# Nanobody variants against GrpE

The target was the nucleotide exchange factor GrpE from Cyanobacteriota.

Target sequence: MTDVTNQNGDTAATEGTEGTENEPVTAEALAEVIAEFEQYRERLVNETLAAAKKAKMSKKATMENLDPVLQEIDTTLQNLRAQHATLIAAE

Starting nanobody, numbered sequentially along the chain: QLQLVESGGGLVQAGGSMRLSCAASGSISNYNMGWHRQAPGKQRELVAAIIDLVILEDDSVKGRFTISRDNTKNTVYLQMNSLKVEDTAVYYCARITSDEDEPDYWGQGTQVTVSS

Folding the sequences together gives this model.
């Protein structure tokens, strides 16, 4: 079932939880997502390099596999930071 | 306590293919996983690993072996293609930790024998 992209439908009435699916993304929420991606990026690099070093794998070969994943993360971070800057400026 | 059980080993001719499976008794989705091998008279060495989204492979198997996992089945695979006699070894599934020199859980191993 498709998430309605980044905007989701209504929540049925439950024990006092209101729906958030169509609420605008706040600068604060976006900053939290950015921080999570930054922490994930750091963890991925550290774990990959530690495993490669223990296995005596070449750094060159390791980076060939790691770099494409980091590039995707970095592209996502660039887009999120731009969106965050836009939200802050509209404040 | 995690249990890892390897299967799929056996005898294969050089140039052939074989797929190893490693069934885990619990969830492996948040852990790094790897395949190691130990040839006669040699130390156990890492062959391939999954570090979240990143695949690591020893140079001796790059392009020939593919590690993958199915988290819904708690299973890790090693697809081995273009097998060579020097790939003959006991293959072990293991859970890799980032803070330790050694994996914290090992399977019992499965023998792979490649004949010329």
């Amino acid at each position: 079932m498709t998430d309605v992209t980044n905007q989701n439908g209504d929540t049925a009435a439950t024990e006092g939880t209101e729906g958030t699916e169509n609420e605008p993304v706040t600068a604060e929420a976006l900053a939290e997502v950015i921080a999570e991606f930054e922490q994930y990026r750091e963890r991925l690099v550290n774990e990959t390099l530690a495993a490669a070093k223990k296995a005596k794998m070449s750094k060159k070969a390791t980076m060939e596999n790691l770099d494409p994943v980091l590039q995707e993360i970095d592209t996502t971070l660039q887009n999120l930071r731009a969106q965050h800057a836009t939200l802050i400026a509209a404040e | 306590q995690l249990q890892l059980v390897e299967s799929g080993g056996g005898l294969v001719q050089a140039g052939g293919s074989m797929r190893l499976s490693c069934a885990a008794s619990g969830s492996i989705s948040n852990y790094n996983m790897g395949w190691h091998r130990q040839a006669p008279g040699k130390q156990r060495e890492l062959v391939a690993a999954i570090i979240d989204l990143v695949i690591l492979e020893d140079d001796s198997v790059k392009g020939r072996f593919t590690i993958s996992r199915d988290n819904t089945k708690n299973t890790v695979y090693l697809q081995m293609n273009s097998l060579k006699v020097e790939d003959t070894a006991v293959y072990y599934c293991a859970r890799i930790t980032s803070d330790e020199d050694e994996p914290d859980y090992w399977g019992q191993g499965t023998q792979v024998t490649v004949s010329s």

All structures and binding effects described here, however plausible, were predicted rather than measured.

## I55T

The nanobody mutation I55T left the ranking essentially unchanged. This CDR2 position hydrogen-bonded to target N65 through its backbone, as did the new threonine, which may explain the tolerance. The starting nanobody remained the template, the best design so far and the basis for the next variant.

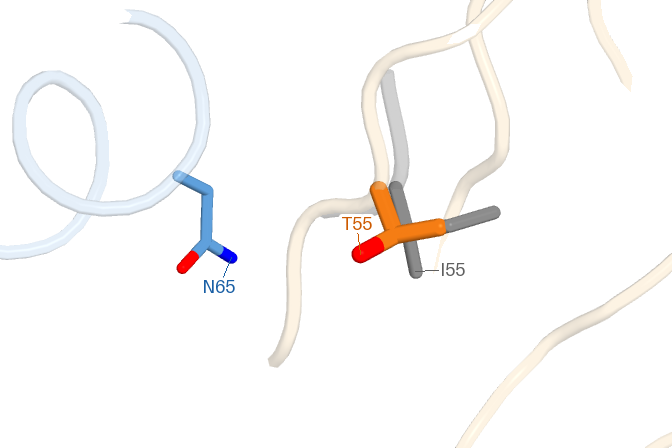
I55T beside target N65, with the old side chain in gray, the new one in orange and target residues in blue. Throughout, dashed lines are the polar contacts of just the one model drawn; some don't hold up in repeat predictions, and the text doesn't count them.

## D104F

D104F, in CDR3, gave a better predicted binder and became the template. The aspartate had made no consistent target contact, whereas phenylalanine packed against target K54 and A55 at a helix end. Covering these aliphatic side-chain carbons probably outweighed losses elsewhere, which included the bond from binder I55 to target N65.

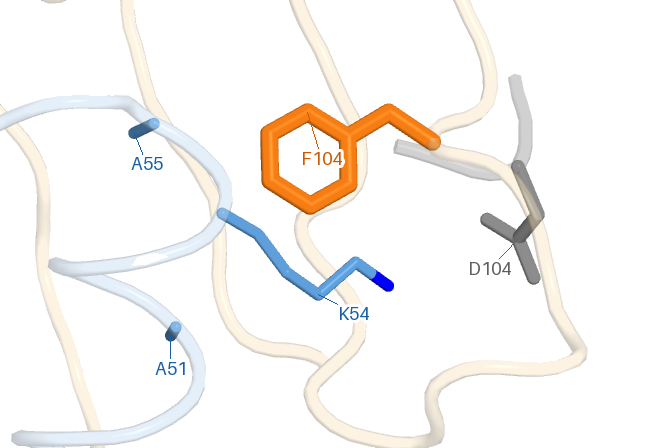
D104F with target A51, K54 and A55, the old binder superimposed on the new pose.

## N32D and F104D

The variant combining N32D and F104D ranked lower and was set aside. It could not be placed reliably on the target. F104D removed the ring that had covered target K54 and A55, while N32D put a negative charge on a CDR1 residue that had hydrogen-bonded to target E47. Either could have contributed.

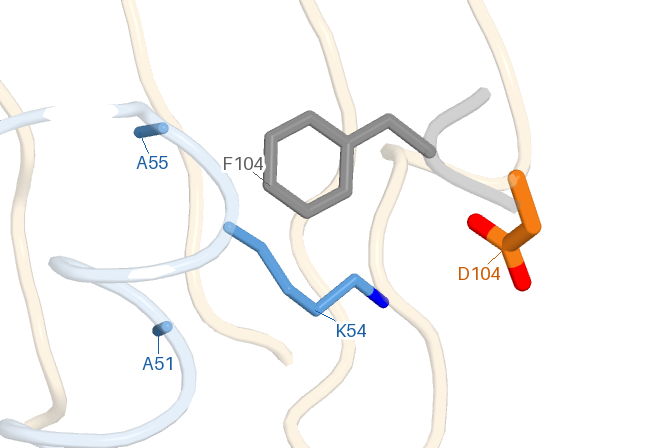
F104D with target A51, K54 and A55, the variant superimposed on the template's pose.

## N32P

N32P was predicted to be damaging and was not kept. The hydrogen bond to target E47 gave way to a marginal contact, consistent with proline's lack of a donor group. Binder I51 also lost its packing against target T48, and binder T97 a hydrogen bond to target K54.

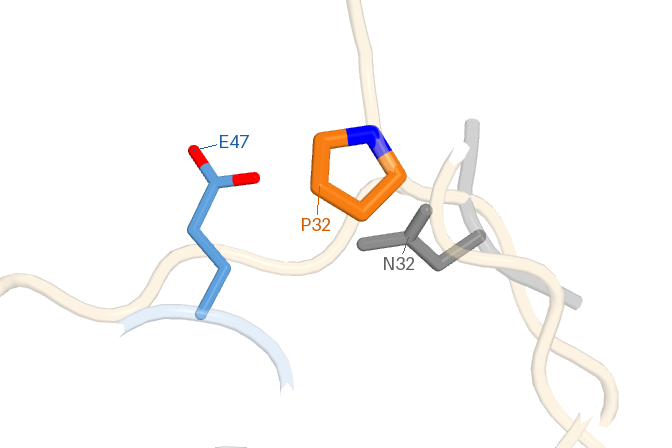
N32P beside target E47.

## V54Y

With V54Y, the nanobody was predicted to bind far worse, and no dependable binding geometry emerged. In the template, this CDR2 valine lay against the helical target residues L44, L66 and V69. That hydrophobic patch probably had too little room for tyrosine. Valine was retained.

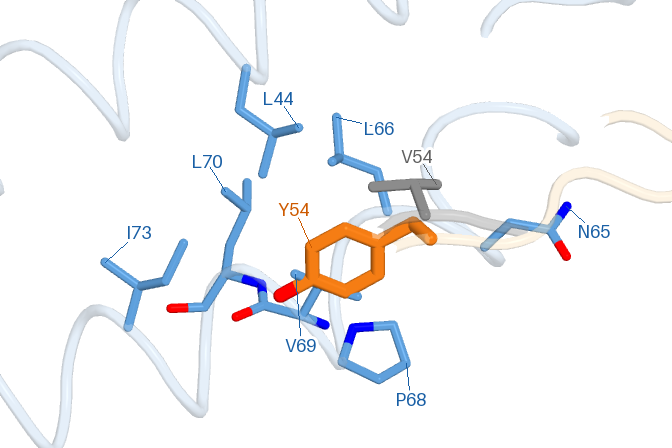
V54Y overlaid on the template's pose, with target residues including L44, L66 and V69.

## I51L and D99G

Together, I51L and D99G produced a poorer predicted binder of uncertain placement, and neither was kept. Binder I51 had packed against target E47 and T48, and D99 had formed a backbone hydrogen bond with target K54. Altered branching in CDR2 or added flexibility in CDR3 might have been responsible, but the effects were not separated.

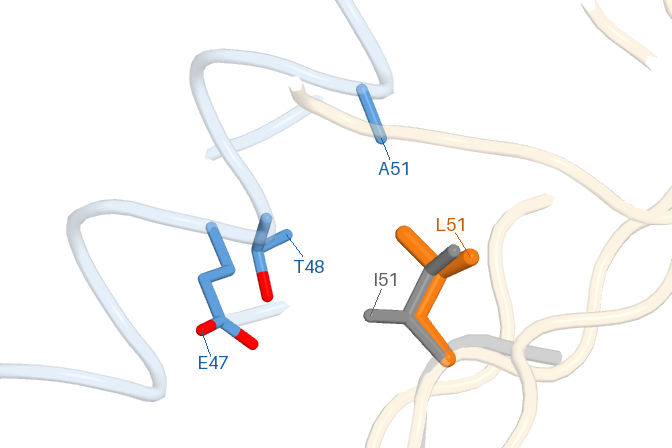
I51L with target E47, T48 and A51.

## T97N and F104W

The CDR3 pair T97N and F104W ranked below the template and was discarded. T97 had hydrogen-bonded to target K54, and F104 had rested on target K54 and A55. Both mutations could therefore have disturbed the fit around the same lysine, although the modelled complex was too uncertain to show how.

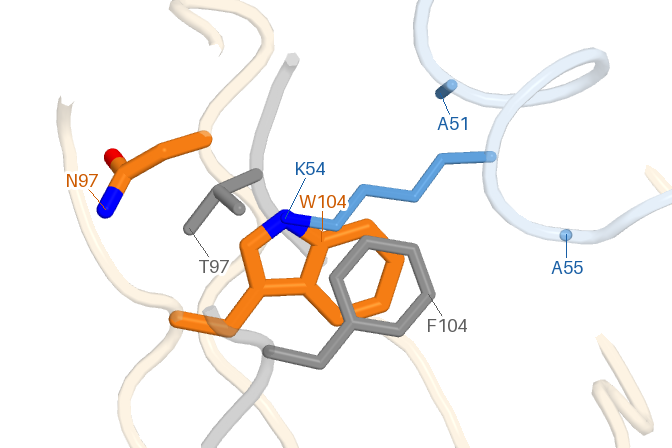
F104W and T97N with target A51, K54 and A55.

## L56K

L56K was predicted to be severely damaging, leaving the template unchanged. The CDR2 leucine had nestled among target T48, A52, M57, T62 and N65, whereas the variant had no reliable pose. Burying a lysine among these uncharged residues would probably strip water from its charge with little compensation.

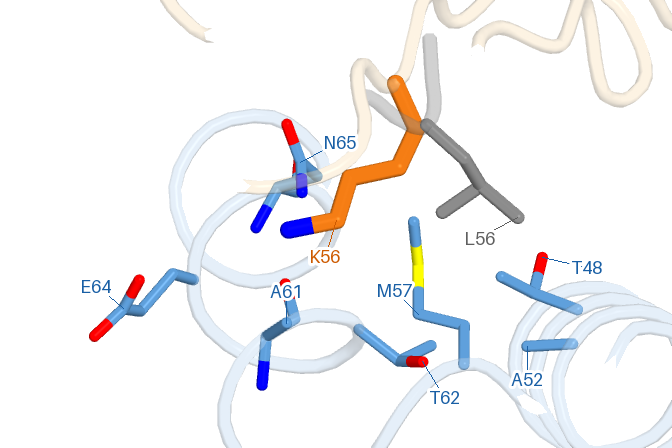
L56K overlaid on the template's pose, with target residues including A52, M57, T62 and N65.

## L53I and F104Y

The modelled interface improved with L53I and F104Y, and both entered the template. In CDR2, residue 53 shifted from target Y40 to the aliphatic L44 and V69, while binder I51 gained packing against target A51, and binder D52 against target L44. Y104 kept contact with target K54 but not A55. Better hydrophobic packing by CDR2 was a plausible cause, though neither mutation was tested alone.

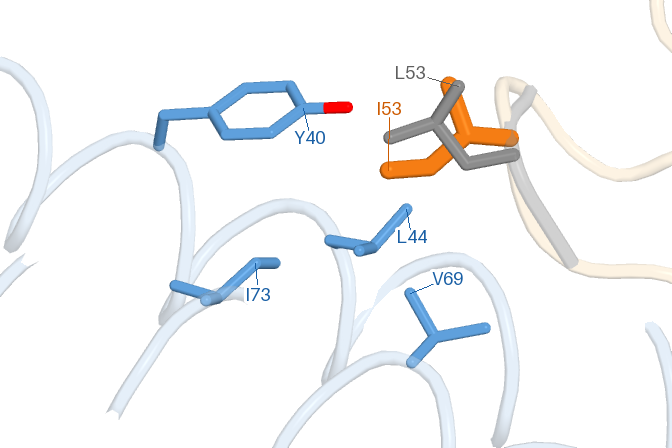
L53I with target Y40, L44, V69 and I73.

## D99I

The D99I variant was predicted to bind better and became the template. Both residues made the same backbone hydrogen bond from CDR3 to target K54, so the contacts did not explain the gain.

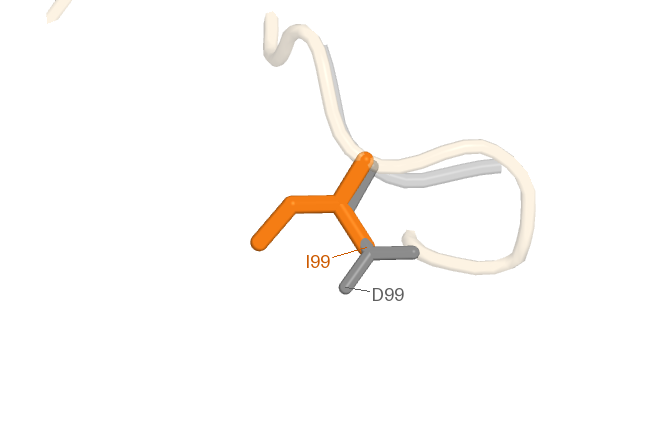
D99I, with no target residue near enough to be drawn.

## S98M

S98M ranked far lower and was rejected. The CDR3 serine had hydrogen-bonded to target E47 and fitted against A50 and A51. Methionine still touched E47 and A50 but lost the hydrogen bond and the A51 contact, and binder E102 lost its backbone bond to target K54. This helix face appeared to suit a small polar side chain.

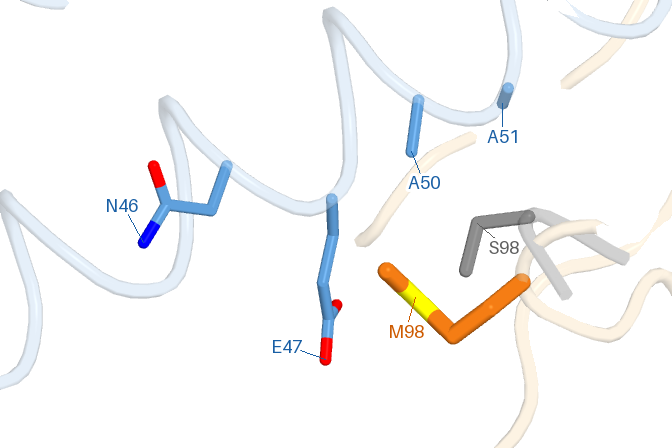
S98M with target N46, E47, A50 and A51.

## L56M and S98R

Combining L56M with S98R made the modelled interface deteriorate sharply, and neither was adopted. M56 kept target A52 and M57 but exchanged T62 and N65 for T48 and A51. R98 formed a salt bridge with target E47 but lost A50 and A51, and binder I99 no longer bonded to target K54. The new charge pair apparently could not offset the altered fit at one or both positions.

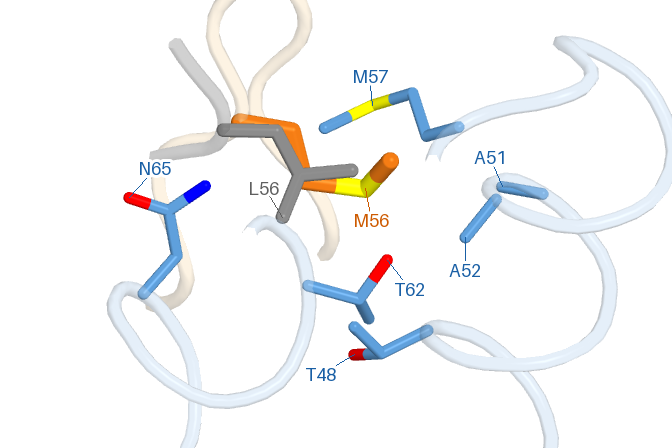
L56M with target T48, A51, A52, M57, T62 and N65.

## L56R and I99T

The variant carrying L56R and I99T was a far poorer predicted binder and was dropped. It had no credible docking geometry. Arginine replaced the leucine packed against target A52, M57, T62 and N65, and may have incurred the penalty suspected for lysine. I99 had bonded to target K54 only through the backbone, but an effect of I99T could not be excluded.

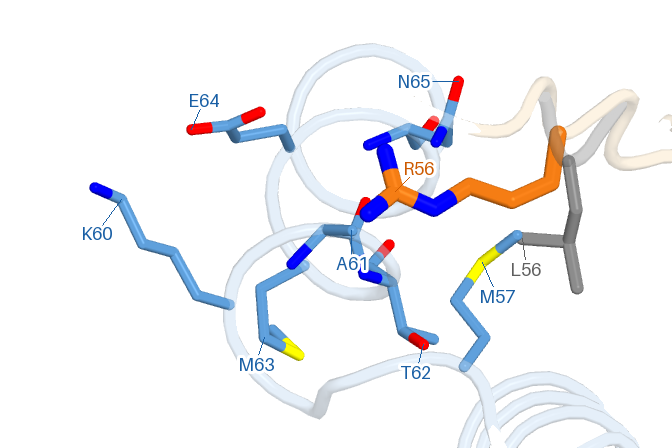
L56R overlaid on the template's pose, with target residues including M57, T62, E64 and N65.

## L56R and Y104W

Paired with Y104W, L56R again ranked far lower, and the template stood. The packing of L56 around target M57 and of Y104 on target K54 gave way to an unresolved binding mode. Arginine was the common suspect, although tryptophan at position 104 had also appeared in a lower-ranked pair.

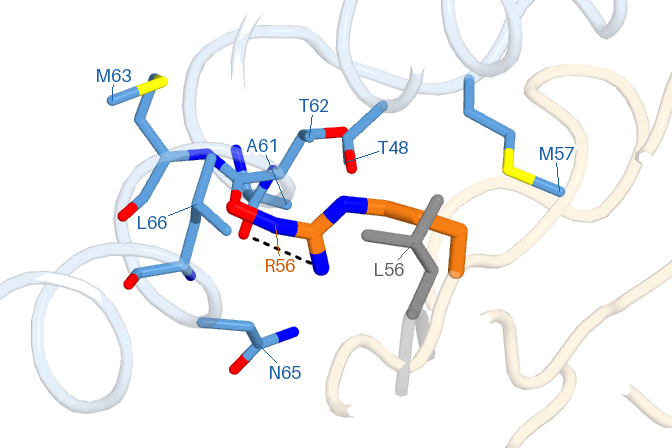
L56R with target residues including T48, M57, T62 and N65.

## L56V

L56V was predicted to bind much worse and was not carried forward. Valine reached only target M57, losing A52, T62 and N65. Hydrophobicity alone thus seemed insufficient, and the site probably needed the reach of leucine as well.

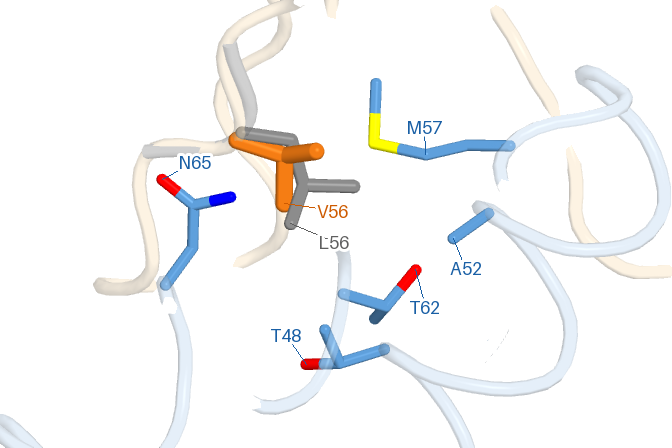
L56V with target T48, A52, M57, T62 and N65.

## D52N

The modelled interface deteriorated with D52N, so aspartate was retained. D52, in CDR2, had hydrogen-bonded to target Y40 and packed against Y40 and L44. Asparagine kept L44 but bonded to target E47 instead, while binder N32 and S98 lost their bonds to that glutamate. The new amide donor may have competed with them.

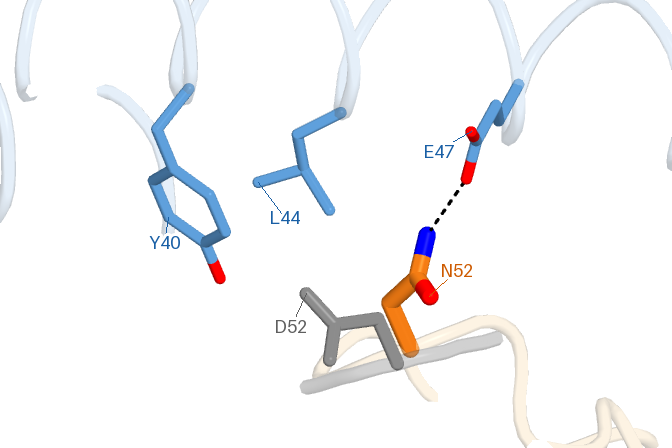
D52N with target Y40, L44 and E47.

## D52E

D52E gave a much poorer predicted binder and was not kept. Glutamate preserved the charge and the packing against target L44 but lost both the hydrogen bond and the packing with Y40. Its extra methylene probably moved the carboxylate out of position.

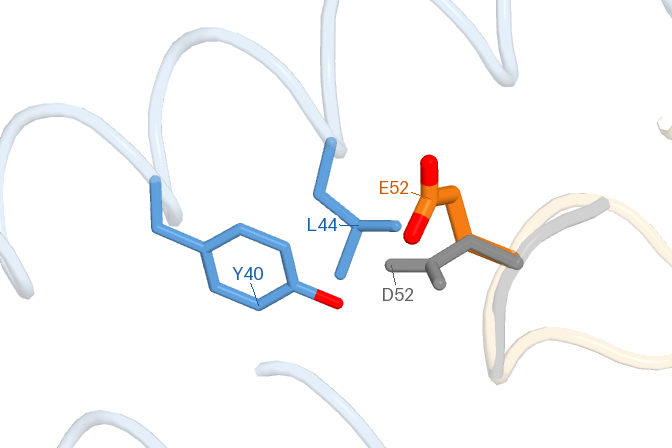
D52E with target Y40 and L44.

## The highest-ranked design

The best design carried L53I, D99I and D104Y, the last introduced by way of phenylalanine. It ranked far higher than the starting nanobody, and its interface was predicted with moderate confidence.

Final sequence: QLQLVESGGGLVQAGGSMRLSCAASGSISNYNMGWHRQAPGKQRELVAAIIDIVILEDDSVKGRFTISRDNTKNTVYLQMNSLKVEDTAVYYCARITSIEDEPYYWGQGTQVTVSS

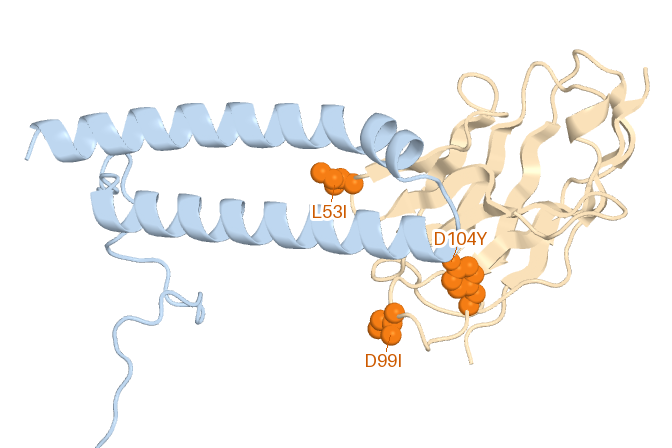
The final complex, with the target in pale blue, the binder in pale orange and side chains that differ from the start as orange spheres.

## What the predictions favored

The predictions favored closely fitted aliphatic side chains in CDR2: I51 against target E47, T48 and A51; I53 and V54 on the patch around target L44 and V69; and L56 among target A52, M57, T62 and N65. Short polar residues supplied hydrogen bonds, from D52 to target Y40 and from N32 and S98 to target E47. CDR3 engaged target K54 through backbone bonds at I99, E100 and E102 and through phenylalanine or tyrosine at position 104. Isoleucine was preferred to aspartate at 99, for unclear reasons.

The predictions argued against a positive charge or a shorter side chain at binder position 56, added bulk at 54 or 98, and proline at 32. Even the conservative mutations D52N and D52E were disfavored, suggesting that this surface called for a close match in both side-chain length and hydrogen-bonding character.